Shaping a Nanobody Against an Endozoicomonas Helicase

The surface this nanobody covers, on a helicase from Endozoicomonas, is formed mainly by two helices, with a short strand and loops beside them. Methionines and other nonpolar side chains lie among glutamines and lysines. The sequence shown may be just one domain of the protein.

Target: MKFRMLLWILGQMMKRASKKSAAFQKTLKDQNLTFQLSSKDGVARHFVVKDEKVYPKSGTTSEPTFELSFSSAKKGFEILTAKKSQVAFMKGVQEKDIIASGDLSKIMWFQSMTAAMKR

Starting nanobody: QVQLQESGGGLVQAGGSLRLSCKASGILLRYLVVTWYRQAPGKERELVALIWPDGNTDTVDSVKGRFTISRDNVQNTVYLEMNNLKPEDTAVYYCNAYDFRSRKGYWGQGTQVTVSS

Computed backbone of the complex, before any changes:
Amino acid sequence: MKFRMLLWILGQMMKRASKKSAAFQKTLKDQNLTFQLSSKDGVARHFVVKDEKVYPKSGTTSEPTFELSFSSAKKGFEILTAKKSQVAFMKGVQEKDIIASGDLSKIMWFQSMTAAMKR
Amino acid sequence: QVQLQESGGGLVQAGGSLRLSCKASGILLRYLVVTWYRQAPGKERELVALIWPDGNTDTVDSVKGRFTISRDNVQNTVYLEMNNLKPEDTAVYYCNAYDFRSRKGYWGQGTQVTVSS
Repeated sequence: MKFRMLLWILGQMMKRASKKSAAFQKTLKDQNLTFQLSSKDGVARHFVVKDEKVYPKSGTTSEPTFELSFSSAKKGFEILTAKKSQVAFMKGVQEKDIIASGDLSKIMWFQSMTAAMKR
Repeated sequence: QVQLQESGGGLVQAGGSLRLSCKASGILLRYLVVTWYRQAPGKERELVALIWPDGNTDTVDSVKGRFTISRDNVQNTVYLEMNNLKPEDTAVYYCNAYDFRSRKGYWGQGTQVTVSS
């Protein structure tokens, strides 16, 4: 599965969860940020989070609150869909399959948000 | 200046327990993601458990329910409590502390854990 399709699907899942999942809705309370998910082979999307909603956007933005840049589309897919998401994420960082940059508190928020989405 | 020192390894019989410690100097572990890794002879290093600054933890399935990671911010030390040890847990155990702001990771020198059958 191509990373471009995964990022689009993630955007749709977040929009649905913002309407249907109490756990996910709780993670959006008082959040105002933009995050970017990209791969080194050129695929990117950014996601605007505000007013307890998620707005997926195609392409890059110049000043995301944080960015996760994956070494390849395959690695991005494996990490984002892993059952043990925190383990997969940190393994990816240590093995340089992910370069994470930006606001650490929002990177931590991202982990809690994705965990809530997978429930 | 930053140093991580593992301790608490040793020889233990199957079914036994050990507590590993990772004590830091020159940096505060409370602000870092701290991870335990292990490497058995002839195998690649594998992640075992991690703890985030907010105290959230996770472990790999092969040690779930047997290993627990924790942090003592006063002692600036992270622990790995290992229970019901099996021969396949035999490895050198390493702690790693990662700082997302600087993108810099720090490694300890490792401590040997040997589980006899």

Residues are numbered sequentially along each chain, not by an antibody scheme. Every structure and outcome here reflects a prediction model's view of the interface, and none comes from the laboratory.

At the outset, the binder's CDR2 loop lies along the target's K84, Q86 and V87 and reaches M108 and Q111. CDR3 covers the target's F89, M90 and V93, while framework residues meet K91 and Q94. Each trial alters the template, meaning the best design so far, and is compared with it.

The first trial changes V to R at position 33 in CDR1 and, in CDR3, N to K at position 96, Y to L at position 98 and F to R at position 100. The binder's V33, Y98 and F100 all touch the target's M90, and N96 hydrogen-bonds to its Q94. By the model, the variant is much less likely to bind, and it has no reliable placement. Burying positive charges in a nonpolar patch is a plausible cause, though no single replacement can be blamed.

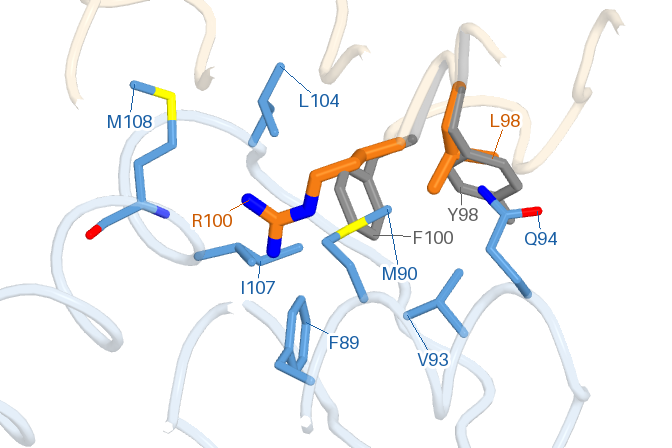
F to R at position 100 and Y to L at position 98, laid onto the template's pose near target F89, M90 and V93, with old side chains gray, new ones orange and target residues blue. Dashes in these pictures mark polar contacts in a single prediction; some don't hold up in repeat predictions, and the text doesn't count them.

The next trial changes Y to M at position 98 and R to L at position 103, both in CDR3. The tyrosine rests against the target's M90 and V93, and the arginine grazes its I99, A100 and S101. Predicted binding becomes far less likely. The model cannot settle on a complex, so contacts offer no explanation.

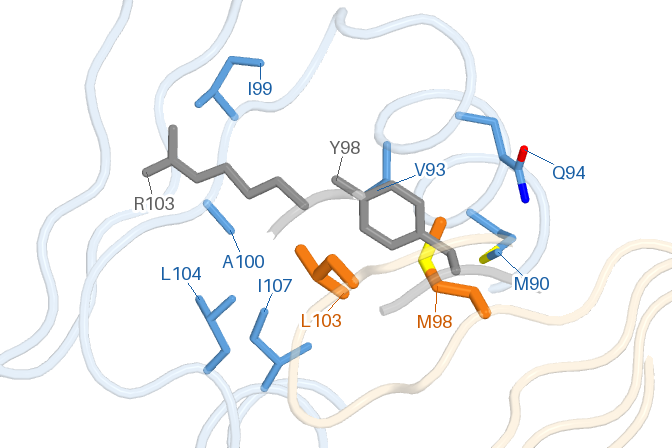
Y to M at position 98 and R to L at position 103, with target M90, V93, I99 and A100.

A single replacement follows, F to I at position 100. The phenylalanine sits among the target's F89, M90, V93, A100 and L104. The model rates this variant less likely to bind. Of those partners isoleucine keeps only L104, which suggests that a shorter, branched side chain cannot span the hollow that the ring fills.

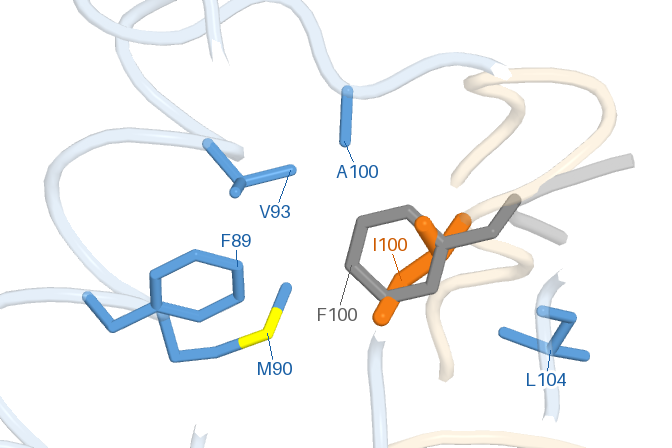
F to I at position 100, with target F89, M90, V93, A100 and L104.

In CDR2, the next replacement is N to S at position 56, where asparagine only brushes the target's Q86. This design is more likely to bind, by the model, and becomes the template. Serine hydrogen-bonds to the target's Q111, and the binder's W52 gains packing against Q86 and I107. The smaller polar side chain probably lets the loop settle closer.

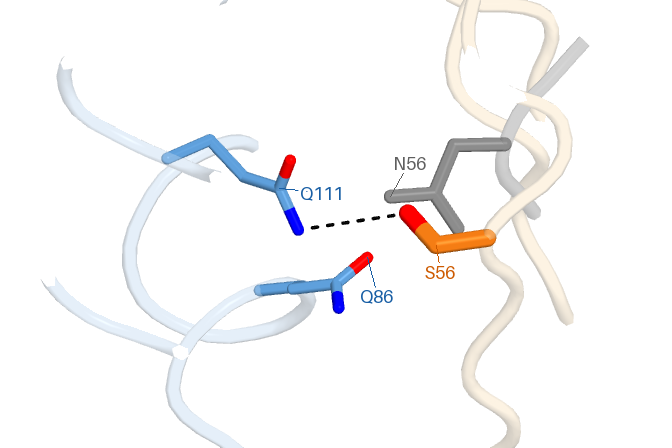
N to S at position 56, with target Q86 and Q111.

The following trial combines L to M at position 50, S to A at position 56 and T to A at position 57 in CDR2 with F to W at position 100. Leucine contacts the target's Q86, V87 and M90, serine bonds to Q111, threonine skims Q86, and phenylalanine fills the nonpolar hollow. The modelled chance of binding falls sharply, and no dependable pose emerges. The lost hydroxyl at 56 or an oversized ring at 100 could each contribute.

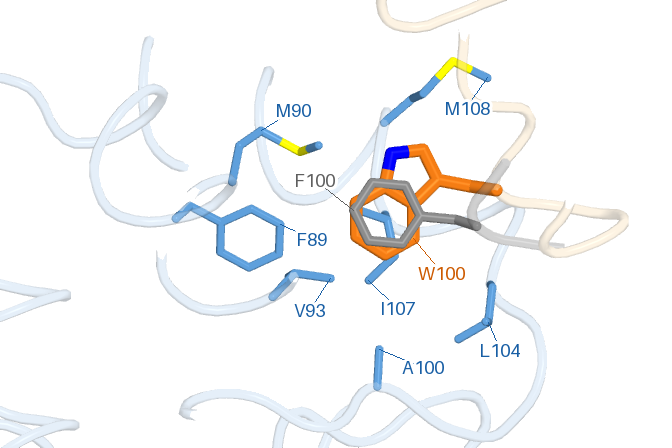
F to W at position 100, with target F89, M90, V93, I107 and M108.

Next comes P to R at position 53, a CDR2 proline lying against the target's M108. The model judges the variant far less likely to bind and cannot place it with confidence. Proline may hold the loop in shape beside the binder's W52, and a flexible, charged arginine is probably a poor neighbor for methionine.

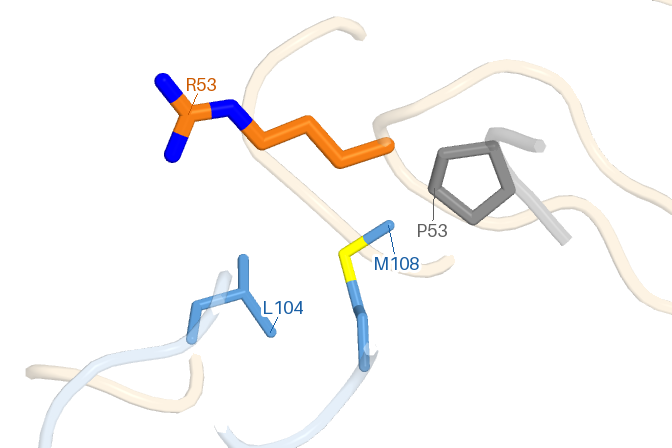
P to R at position 53, with target L104 and M108.

Another trial pairs L to V at position 50 with Y to R at position 98. In the template, leucine touches the target's Q86, V87 and M90, and tyrosine touches M90. Binding is predicted to be more likely, and both replacements enter the template. Valine withdraws from M90, which the binder's T35 now reaches, while V33 gains the target's M108. Arginine lies against the target's V93, presumably using its hydrocarbon stem. Less bulk around M90 may allow a closer fit, but the credit belongs to the pair.

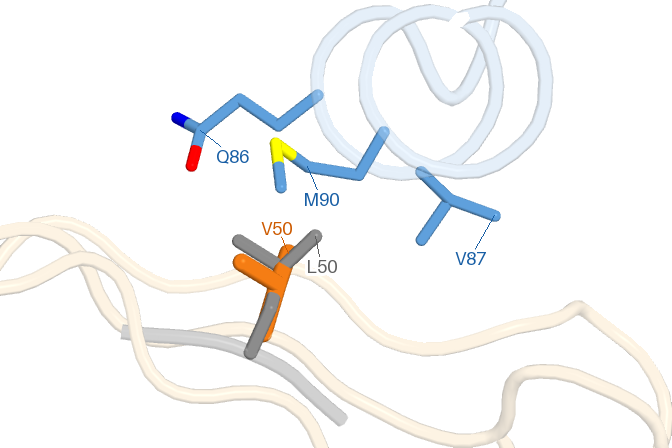
L to V at position 50, with target Q86, V87 and M90.

The next trial changes D to N at position 54, D to N at position 58, R to Q at position 98 and R to L at position 101. The binder's D58, in CDR2, forms a salt bridge with the target's K84 and hydrogen-bonds to the backbone of Q86 and V87. D54 lightly touches the target's S112, R98 meets V93, and R101 meets S105. By the model, binding is much less likely. N54 gains a hydrogen bond to S112, and Q98 and L101 shift to M90 and L104, but N58 loses the salt bridge and backbone bonds. Those bonds are at the start of a helix, where exposed amide groups favor a negative charge, so neutralizing position 58 is a reasonable suspect.

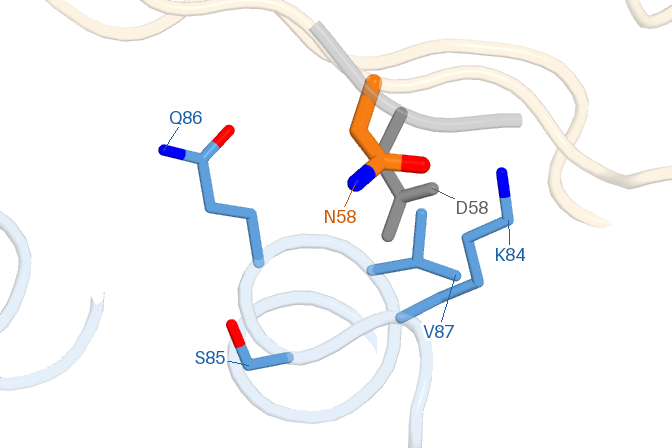
D to N at position 58, with target K84, S85, Q86 and V87.

P to I at position 53 is then tried with R to L at position 103. Proline contacts the target's M108, while arginine now hydrogen-bonds to the backbone of its A100 and G102 and leans on L104. The variant is far less likely to bind in the prediction, which yields no trustworthy pose. Leucine cannot make arginine's side-chain bonds, and isoleucine lacks proline's rigidity; either loss could matter.

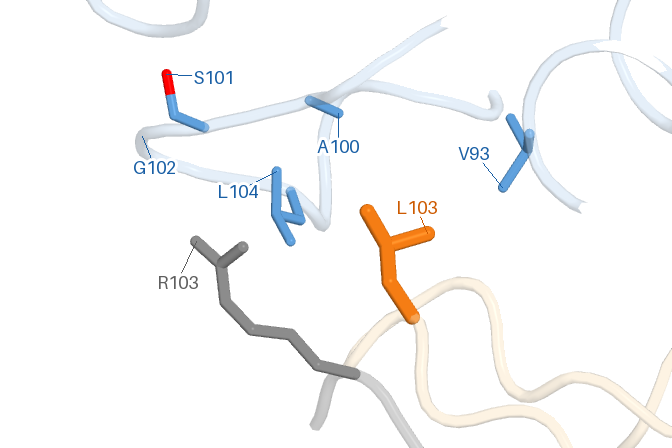
R to L at position 103, with target A100, G102 and L104.

The next pair is D to E at position 58 and R to T at position 101. Aspartate holds the target's K84 and the backbone of Q86 and V87, and arginine rests on S105. The model finds this design more likely to bind, so it becomes the template. Glutamate extends the backbone bonding to S85, and the salt bridge to K84 passes to the binder's D61. Threonine makes only faint contact. The longer acid may cap the helix better, although its effect is not isolated.

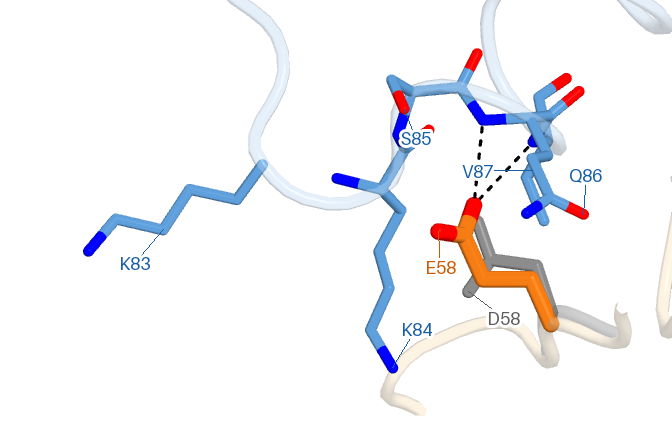
D to E at position 58, with target K84, S85, Q86 and V87.

A further trial changes S to H at position 56, N to Q at position 96, F to V at position 100 and T to Y at position 101. Phenylalanine is surrounded by the target's F89, M90, V93, L104, I107 and M108. Serine only grazes Q86 and Q111, asparagine Q94, and threonine L104 and S105. The computed likelihood of binding drops steeply, with no convincing placement. Valine probably underfills the hollow, as isoleucine appears to, and the larger residues elsewhere may add crowding.

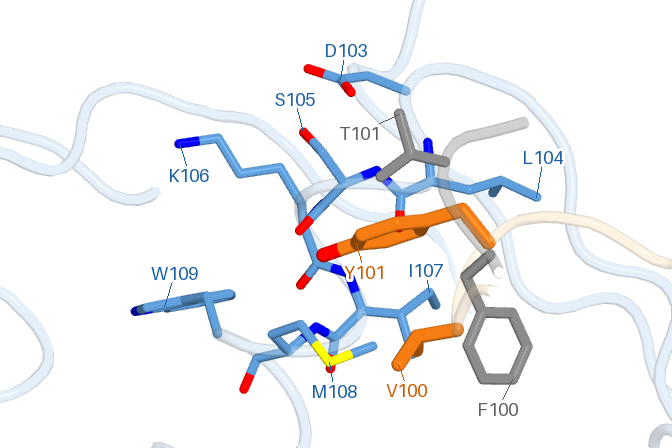
F to V at position 100 and T to Y at position 101, laid onto the template's pose near target L104, S105, I107 and M108.

The next trial restores starting residues, with V to L at position 50 and E to D at position 58. Valine touches the target's Q86, and glutamate bonds to the backbone of S85, Q86 and V87. This variant is much less likely to bind, according to the model. Aspartate regains the K84 salt bridge but makes none of the backbone bonds. Leucine returns to M90, while the binder's T35 loses M90 and V33 loses M108. Added bulk and a shorter acid may together unseat the helix.

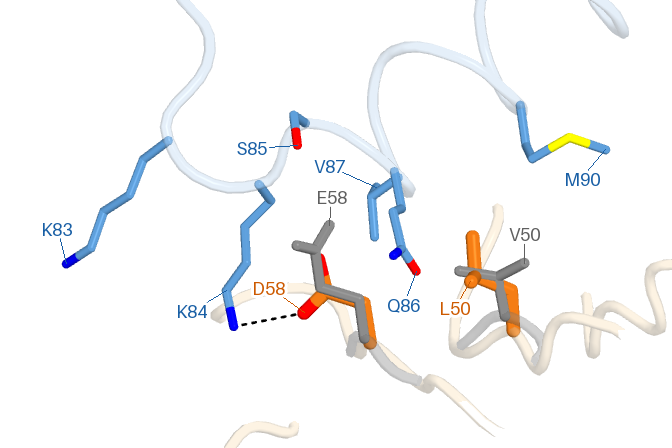
E to D at position 58 and V to L at position 50, with target K84, S85, Q86, V87 and M90.

Then come Y to R at position 31 in CDR1, D to T at position 54 and G to L at position 55 in CDR2, and G to S at position 105 in CDR3. Aspartate brushes the target's Q111 and S112, and the others have no consistent contact. By the model, the design is more likely to bind, and all four replacements join the template. Threonine just reaches Q111, and the rest remain out of steady contact. The binder's S56 gains a hydrogen bond to the target's Q86 while F100 loses M108, but these shifts do not clearly explain the result.

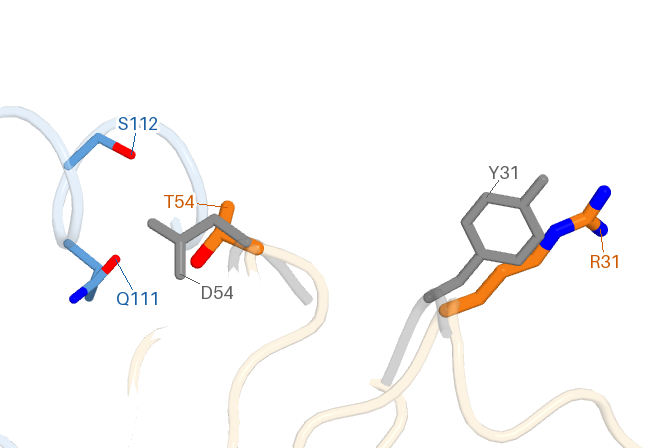
D to T at position 54 and Y to R at position 31, with target Q111 and S112.

The following trial makes N to G at position 96 and F to L at position 100. Asparagine skims the target's Q94, and phenylalanine contacts its F89, M90, V93 and I107. The model considers binding far less likely. Glycine has no steady partner, leucine retains only I107, and the binder's R98 loses a hydrogen bond to Q94. Again an aliphatic side chain seems unable to fill the hollow, though glycine may also loosen the loop.

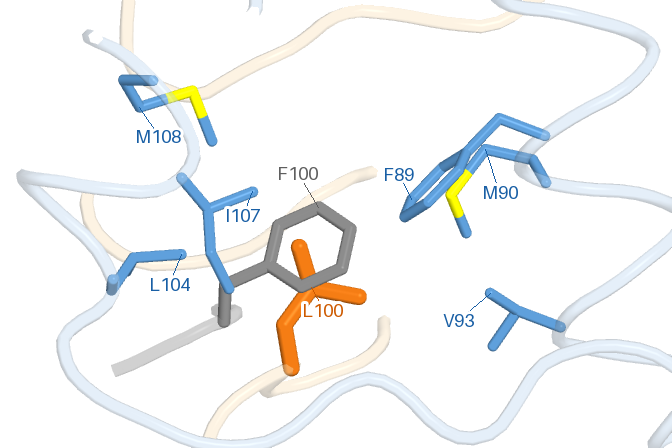
F to L at position 100, with target F89, M90, V93 and I107.

Next, V to F at position 33 accompanies T to Y at position 59 in CDR2. Valine touches the target's M90 and M108, and threonine makes a backbone hydrogen bond to K84. The variant is predicted to be less likely to bind. Both new residues keep those contacts, yet the binder's W52 loses its hydrogen bond to Q86 and its contact with I107, and T35 loses M90. The ring at 33 may be pushing its neighbors aside.

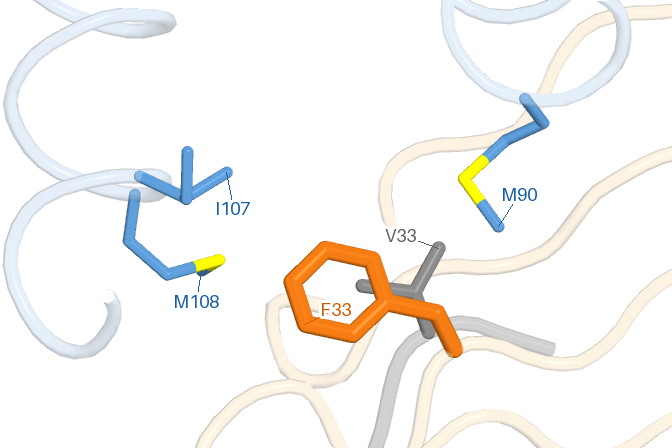
V to F at position 33, with target M90, I107 and M108.

Another trial changes V to N at position 33, T to Q at position 57, E to Y at position 58 and F to Y at position 100. Valine meets the target's M90 and M108, threonine brushes Q86, glutamate caps the helix, and phenylalanine occupies the hollow. Binding is much less likely by the model, which finds no credible pose. The variant removes the capping acid and brings polar groups into nonpolar sites, and either could be responsible.

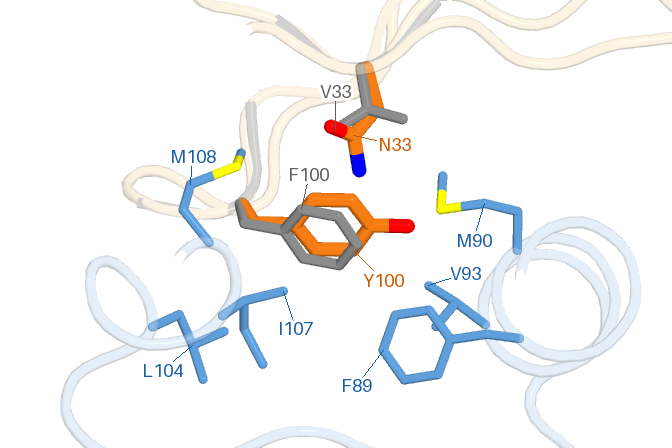
F to Y at position 100 and V to N at position 33, laid onto the template's pose near target F89, M90, V93 and M108.

The best design is the template as it now stands, carrying R31, V50, T54, L55, S56, E58, R98, T101 and S105. The model is confident in its interface and rates it far more likely to bind than the starting nanobody.

Final nanobody: QVQLQESGGGLVQAGGSLRLSCKASGILLRRLVVTWYRQAPGKERELVAVIWPTLSTETVDSVKGRFTISRDNVQNTVYLEMNNLKPEDTAVYYCNARDFTSRKSYWGQGTQVTVSS

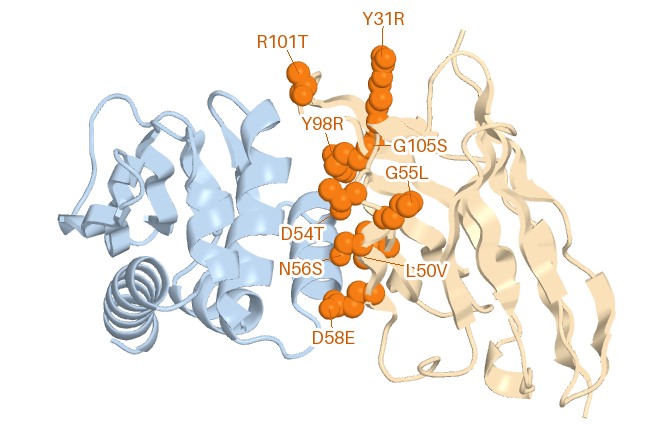
The whole final complex, with the target pale blue, the binder pale orange and side chains that differ from the start as orange spheres.

The predictions favor a binder that covers the target's nonpolar patch closely without crowding it. Phenylalanine at binder position 100 fills the hollow formed by the target's F89, M90, V93 and I107. The binder's W52, never replaced here, spans both helices, with proline at 53 against the target's M108. Compact valines at 33 and 50, together with T35 and L47, complete the fit around the target's Q86, V87 and M90.

Around this core, the predictions favor well-placed polar groups: glutamate at binder position 58 for the helix backbone at the target's S85 to V87, aspartate at 61 for its K84, and a small serine at 56 near its Q86 and Q111. Arginines at 98 and 103 reach the target's Q94 and the backbone of A100 and G102. The model disfavors isoleucine at 100 and arginine at 53, each tested alone. Evidence from combined replacements also argues against other substitutes at 100, bulky or polar residues at 33, losing the acid at 58, and leucine at 103.